Researcher: The target is an OB domain-containing protein from Malpighiales: MDYSLAALKLLCVQLKDARETSSQNALTLGGILFQRAWLQGILVFNDGDGNLILDDGTGVIHLSLSGDFRLRRWDLGMYVMVIGGYFVRTGETPIIKRIHVVS

The starting binder is a nanobody: EVQLLESGGGEVQPGGSLRLSCAASGFTISSYIMSWYRQAPGKQREWVSTILRSGEIVYAESVKGRFTISRDNAKNTLYLQMSSLRAEDTAVYYCATQGLERVGPRYKKLPSYWGQGTLVTVKP

Co-folded model of the target and the binder:
């Protein structure tokens, strides 16, 4: 993970306005350049294979866990705080990948 | 009193279609995370699909592209449209809540509620 840019603390509703840049690892939101989103909310879906959905009251976002974080117990209703890369492509569901769990 | 009542099961030929319904009473389905599960004879119960309060939908890989979950909030009813049915889809199908209720910007944990199930048989 490139950490030259600080993670941007965001709401799910704000992510809808983020736009891709020509850089694969960067997005812009209202003139602010960022690579990683810092999100928090309630876990509302867990498929048992590292795919989660987080609801922060303003919207939902898909999370894809990797590494040791996949091994943790993820119960529905948990409040979670995560940082990860936001990946959006036309025609695909936006998703947070390369997640580091803060809480 | 909370009740979930599934219907629409029956026998169908391979490749056929069925629509399952789950009528809910005692609560408003739009306030809950709603799911379909199935259990084949001698097997453990298997998750099929979930629709979140937001309308976001997820499917198990084994049914993706063949099954469609939906809800009608005015009728307080959850649906599962099944197509391209196969023998391995034979099971009792259950609708269920996930035990979370949206209260404003937050969720409250609640007991999970289950229907009694409806049998789907896909002929060999």

Where do they meet?

Modeller: Mostly on the target's strands. With each chain numbered sequentially, binder Ile33, Leu52 and Leu100 surround target Val44, while binder Trp47, Thr50 and Val58 lie against target Phe45. Binder Glu56 hydrogen-bonds to target His62, and binder Tyr107 touches target Ile42. All structures and binding outcomes here are computed, not measured.

Researcher: Does a binder with tyrosine in place of Leu52 and proline in place of Gln98 make a stronger partner?

Modeller: No, a weaker one is predicted. Leu52 touches target Val44 and Ile53, and Gln98 grazes target Leu76. The variant cannot be placed reliably, so its contacts offer no explanation.

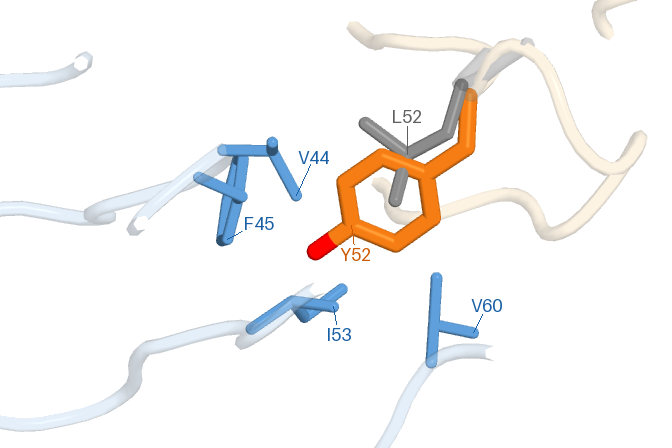
Tyrosine (orange) in place of Leu52 (gray), overlaid on the earlier pose near target Val44 and Ile53 (blue). In every panel, a dashed line is a polar contact in that particular model; the discussion ignores those that don't recur across predictions.

Researcher: What is your verdict on leucine in place of Glu56, phenylalanine in place of Leu100 and serine in place of Arg102?

Modeller: Unfavourable; predicted binding falls, with no dependable pose. Leucine cannot keep the hydrogen bond to target His62, and phenylalanine may crowd target Val44, Leu76 and Gly77, where Leu100 sits. Arg102 has no lasting contact to lose.

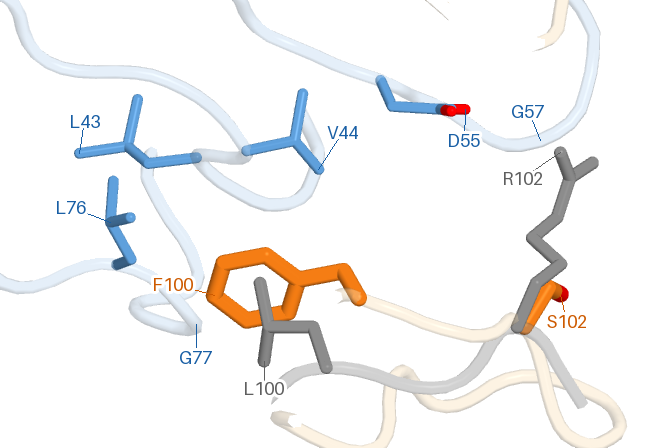
Phenylalanine and serine in place of Leu100 and Arg102, with target Val44, Leu76 and Gly77.

Researcher: Does proline in place of Leu100 reduce the binder's hold?

Modeller: Yes, the modelled hold is greatly reduced, and the pose becomes uncertain. Proline probably lacks leucine's reach toward target Val44 and Leu76, and may distort the CDR3 loop.

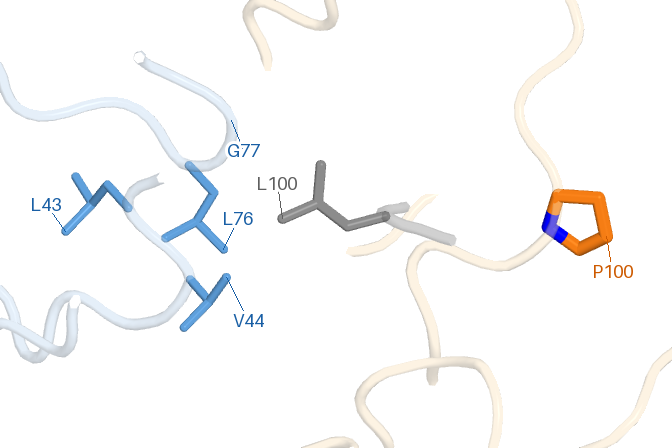
Proline in place of Leu100, overlaid on the earlier pose near target Val44 and Leu76.

Researcher: Do phenylalanine in place of Leu52, glutamine in place of Arg102 and isoleucine in place of Lys109 damage the interface?

Modeller: Yes, predicted binding suffers, and no clear pose emerges. Lys109 only brushes target Leu76, so a ring crowding target Val44 and Ile53 is a plausible but unproven cause.

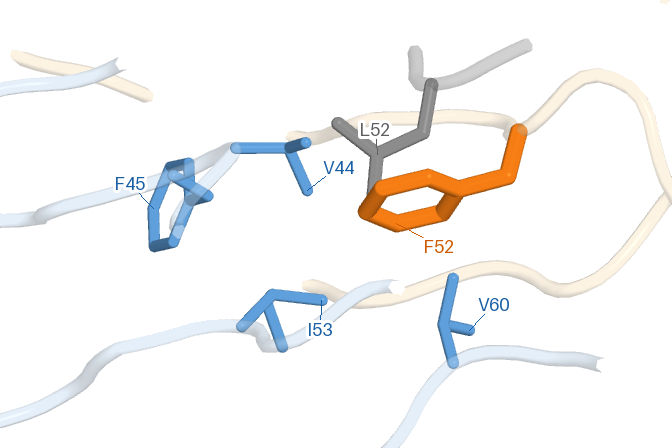
Phenylalanine in place of Leu52, near target Val44 and Ile53.

Researcher: Rate aspartate in place of Glu56.

Modeller: Beneficial in the predictions, and it becomes the current lead. The shorter acid still touches target Val60 but loses the hydrogen bond to His62. The pose shifts: binder Val58 leaves target Phe45, and binder Trp47 gains target Asp47, Asn51 and His62. That new packing may outweigh the lost bond.

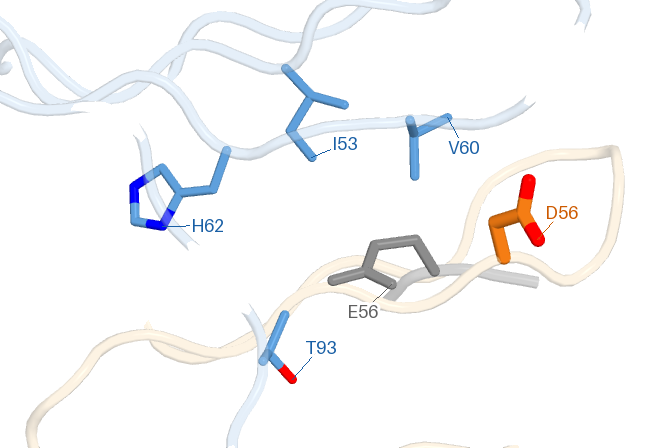
Aspartate in place of Glu56, near target Val60 and His62.

Researcher: Suppose the next step puts valine in place of Ile33 and isoleucine in place of both Leu52 and Gln98. Is that an upgrade?

Modeller: No, a large predicted downgrade, without a reliable pose. In the current lead, Ile33 meets target Val44 and Leu52 meets target Val60. Gln98 lies against target Phe45 and Leu76 and hydrogen-bonds to the Asn46 backbone, which isoleucine's side chain cannot do. Any of these mutations could contribute.

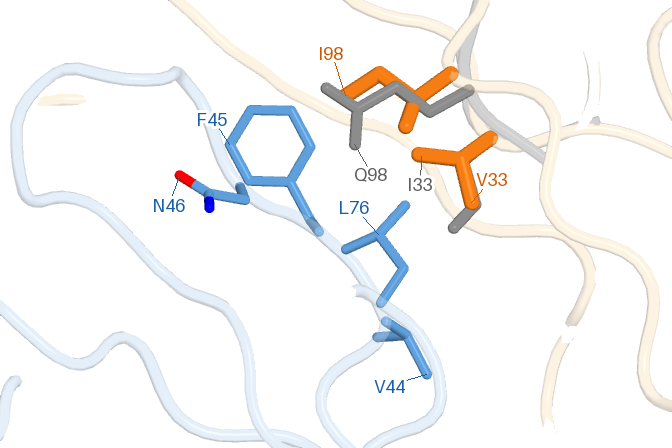
Isoleucine and valine in place of Gln98 and Ile33, overlaid on the earlier pose near target Val44 and Asn46.

Researcher: Do methionine in place of Ile33, tyrosine in place of Leu100 and glutamine in place of Tyr107 make a stronger partner?

Modeller: No, a much weaker one is predicted, with uncertain placement. The original residues together cover target Ile42, Val44, Leu76 and Gly77, so the fit to this nonpolar patch probably suffers.

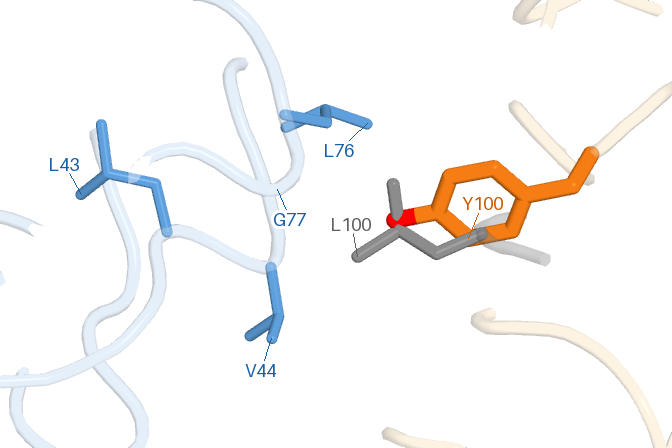
Tyrosine in place of Leu100, overlaid on the earlier pose near target Val44 and Leu76.

Researcher: Your verdict on threonine in place of Ser35, asparagine in place of Asp56 and phenylalanine in place of Leu100?

Modeller: Unfavourable; computed binding drops sharply, leaving no trustworthy pose. Ser35 skims target Phe45, and asparagine removes a charge beside target Val60. A ring at 100 is again suspect, though not isolated.

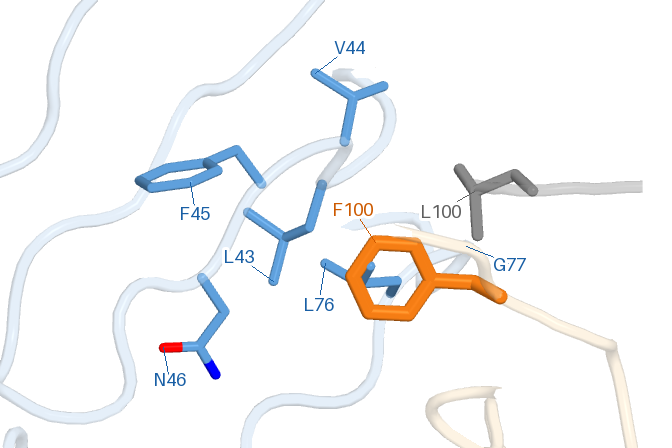
Phenylalanine in place of Leu100, overlaid on the earlier pose near target Val44 and Leu76.

Researcher: Does tyrosine in place of Gln98 reduce the hold?

Modeller: Yes, the predicted hold is far weaker. The new pose is unresolved, but the ring probably cannot fit against target Phe45 and Leu76 while reproducing glutamine's bond to Asn46.

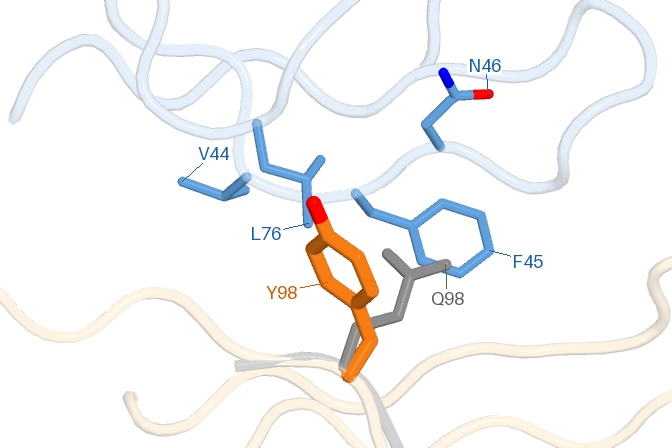
Tyrosine in place of Gln98, overlaid on the earlier pose near target Phe45, Asn46 and Leu76.

Researcher: Do threonine in place of Ile57 and phenylalanine in place of Val58 damage the interface?

Modeller: No, predicted binding benefits greatly, and both join the current lead. Val58 touches target Ile53 and His62; phenylalanine also reaches Val60 and Thr93, plausibly filling that surface better. Position 57 goes from no stable contact to grazing target Thr93, and may contribute too. Meanwhile binder Thr50 loses target Ile53, and binder Lys64 loses its packing and hydrogen bond with target Thr93.

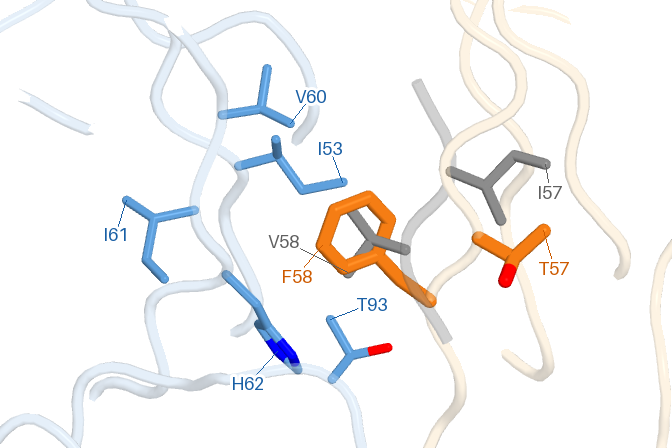
Phenylalanine and threonine in place of Val58 and Ile57, near target Ile53, Val60, His62 and Thr93.

Researcher: Rate asparagine in place of Ile33, glycine in place of Ser54 and glutamine in place of Lys109.

Modeller: Very harmful, by prediction. The binder sits differently: residue 33 moves from target Val44 to Leu76, and residue 109 from target Leu76 to Gly48. Neither residue at 54 holds a contact, though glycine might loosen CDR2.

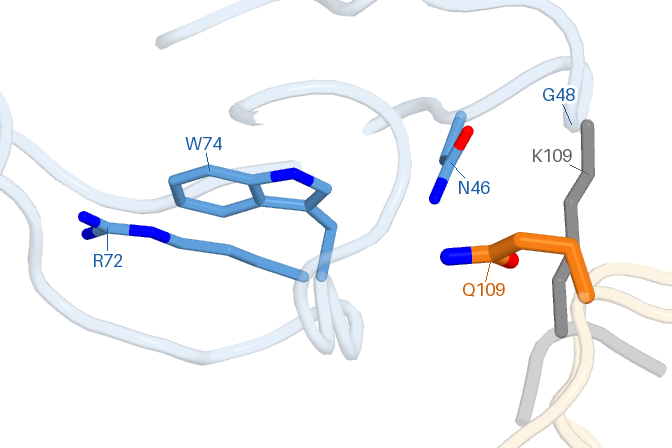
Glutamine in place of Lys109 near target Gly48, with the old binder overlaid on the new pose.

Researcher: Would lysine in place of Phe58, phenylalanine in place of Tyr107 and tryptophan in place of Lys109 be an upgrade?

Modeller: No, a steep predicted downgrade, with no settled pose. This step trades the ring on target Ile53 and Val60 for a charge, removes a hydroxyl near target Ile42 and Gly77, and adds bulk beside target Leu76. Each might hurt.

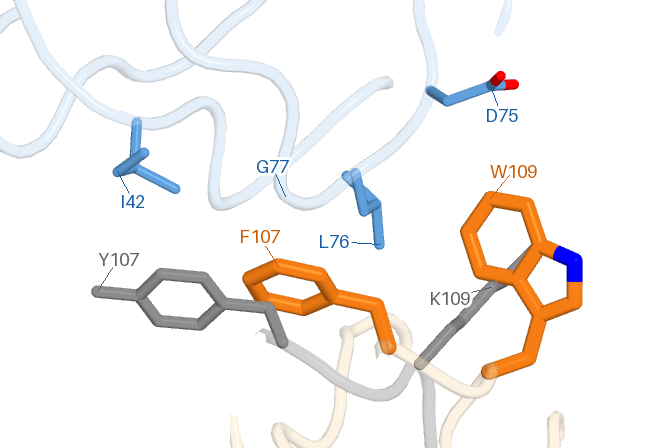
Tryptophan and phenylalanine in place of Lys109 and Tyr107, overlaid on the earlier pose near target Ile42 and Leu76.

Researcher: Do isoleucine in place of Ser31 and proline in place of Arg53 make a stronger partner?

Modeller: No, a roughly equivalent one is predicted, so the current lead stays. Neither position steadily contacts the target before or after, which likely explains it.

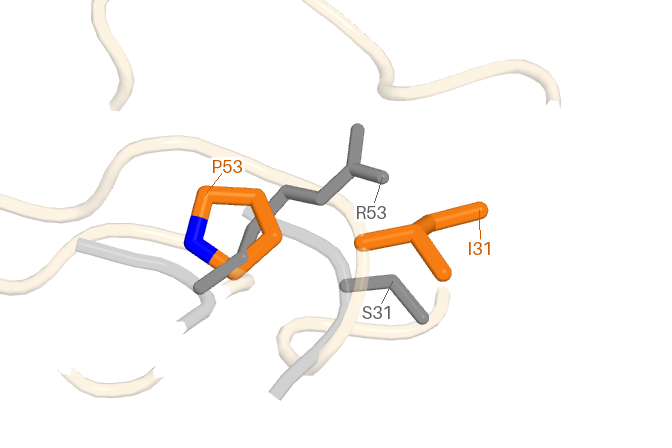
Isoleucine and proline in place of Ser31 and Arg53, with no target residue close enough to draw.

Researcher: Your verdict on valine in place of Asp56 and isoleucine in place of Phe58?

Modeller: Unfavourable; modelled binding falls a long way. Val56 leaves target Val60 and only brushes Thr93. Ile58 keeps target Ile53 and His62 but loses Val60 and Thr93. A new hydrogen bond from binder Thr57's backbone to target Thr93 apparently cannot compensate.

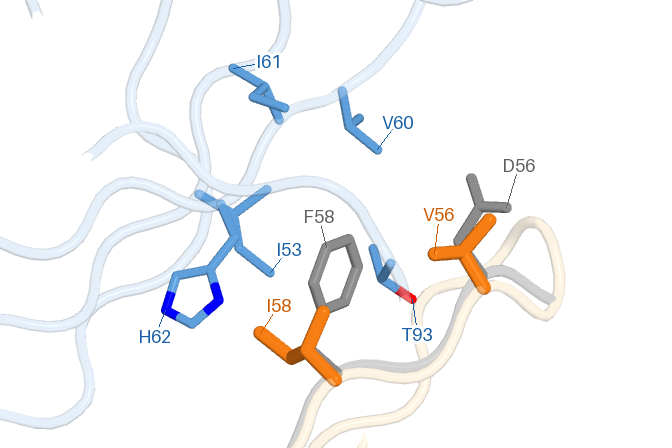
Isoleucine and valine in place of Phe58 and Asp56, near target Ile53, Val60 and Thr93.

Researcher: Does isoleucine in place of Gln98, on its own, reduce the hold?

Modeller: Yes, the expected hold is much reduced, and placement is unreliable. A nonpolar side chain might seem suited to target Phe45 and Leu76, so the loss suggests that glutamine's shape or its bond to Asn46 matters.

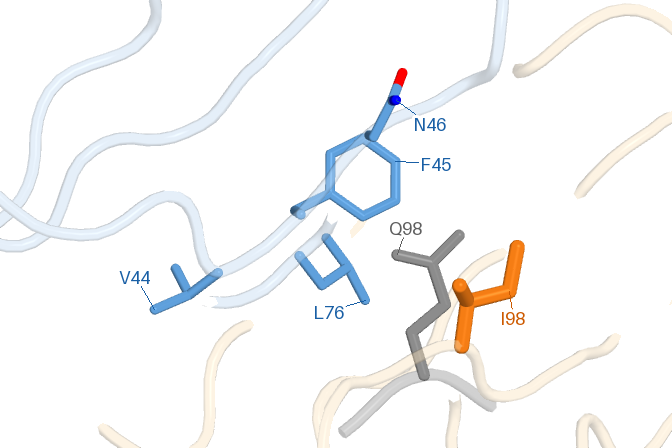
Isoleucine in place of Gln98, overlaid on the earlier pose near target Phe45, Asn46 and Leu76.

Researcher: Does tryptophan in place of both Phe58 and Leu100 damage the interface?

Modeller: Yes, predicted binding suffers badly, with no convincing pose. The double ring may be too large against target Ile53 and His62, against target Val44 and Leu76, or both.

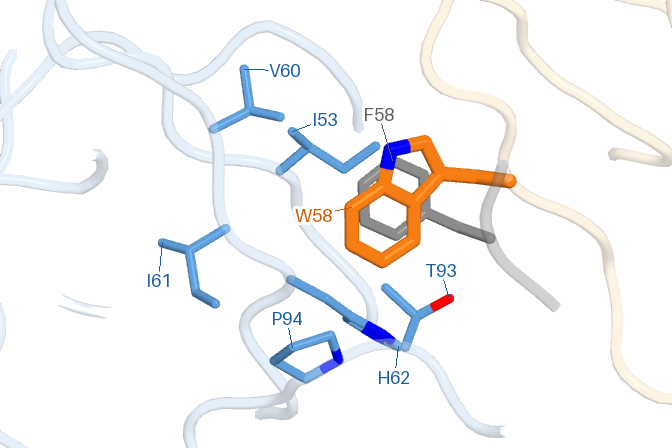
Tryptophan in place of Phe58, near target Ile53, Val60 and His62.

Researcher: Rate asparagine in place of Ile33, glycine in place of Pro105 and glutamine in place of Lys109.

Modeller: Beneficial in the predictions, and all three are kept. Asn33 exchanges packing on target Val44 for a hydrogen bond to its backbone. Gln109 stays on target Leu76, and position 105 has no stable contact either way. The earlier step with Asn33 and Gln109 fares far worse, so Gly54 probably harms there, Gly105 helps here, or both.

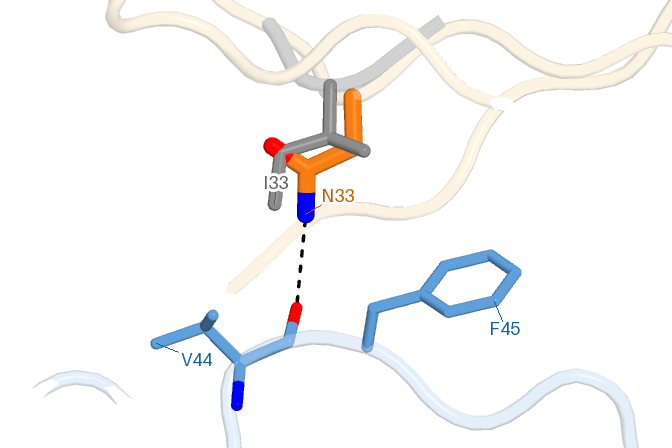
Asparagine in place of Ile33, near target Val44 and Phe45.

Researcher: Which design is best overall?

Modeller: The one carrying Asn33, Asp56, Thr57, Phe58, Gly105 and Gln109, with a confidently modelled interface and far better predicted binding than the start: EVQLLESGGGEVQPGGSLRLSCAASGFTISSYNMSWYRQAPGKQREWVSTILRSGDTFYAESVKGRFTISRDNAKNTLYLQMSSLRAEDTAVYYCATQGLERVGGRYKQLPSYWGQGTLVTVKP

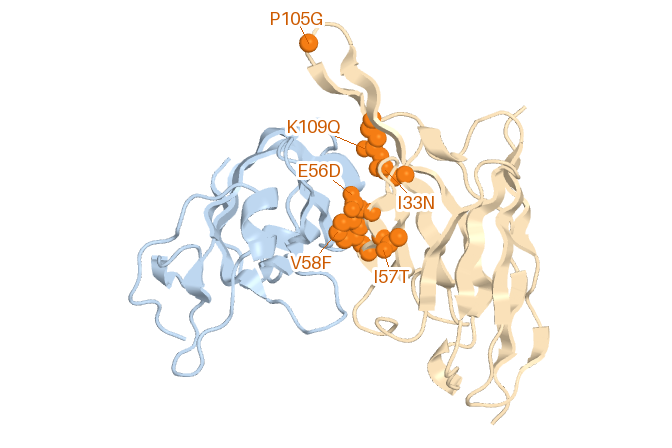
The final complex, with the target pale blue, the binder pale orange and the mutated side chains as orange spheres.

Researcher: What does this target want from a binder?

Modeller: The predictions favour closely fitted nonpolar side chains: binder Phe58 on target Ile53, Val60, His62 and Thr93, and binder Leu100 on target Val44, Leu76 and Gly77. Binder Trp47, Leu52 and Tyr107 extend that packing, and the short acid Asp56 suits the spot beside target Val60. They also favour amides that reach the target's backbone: Gln98 at target Asn46 and, less certainly, Asn33 at target Val44.

They disfavour proline at 100 and tyrosine or isoleucine at 98. Rings at 52 or 100, replacements for Phe58 and glycine at 54 also look risky, though that evidence comes only from combined mutations.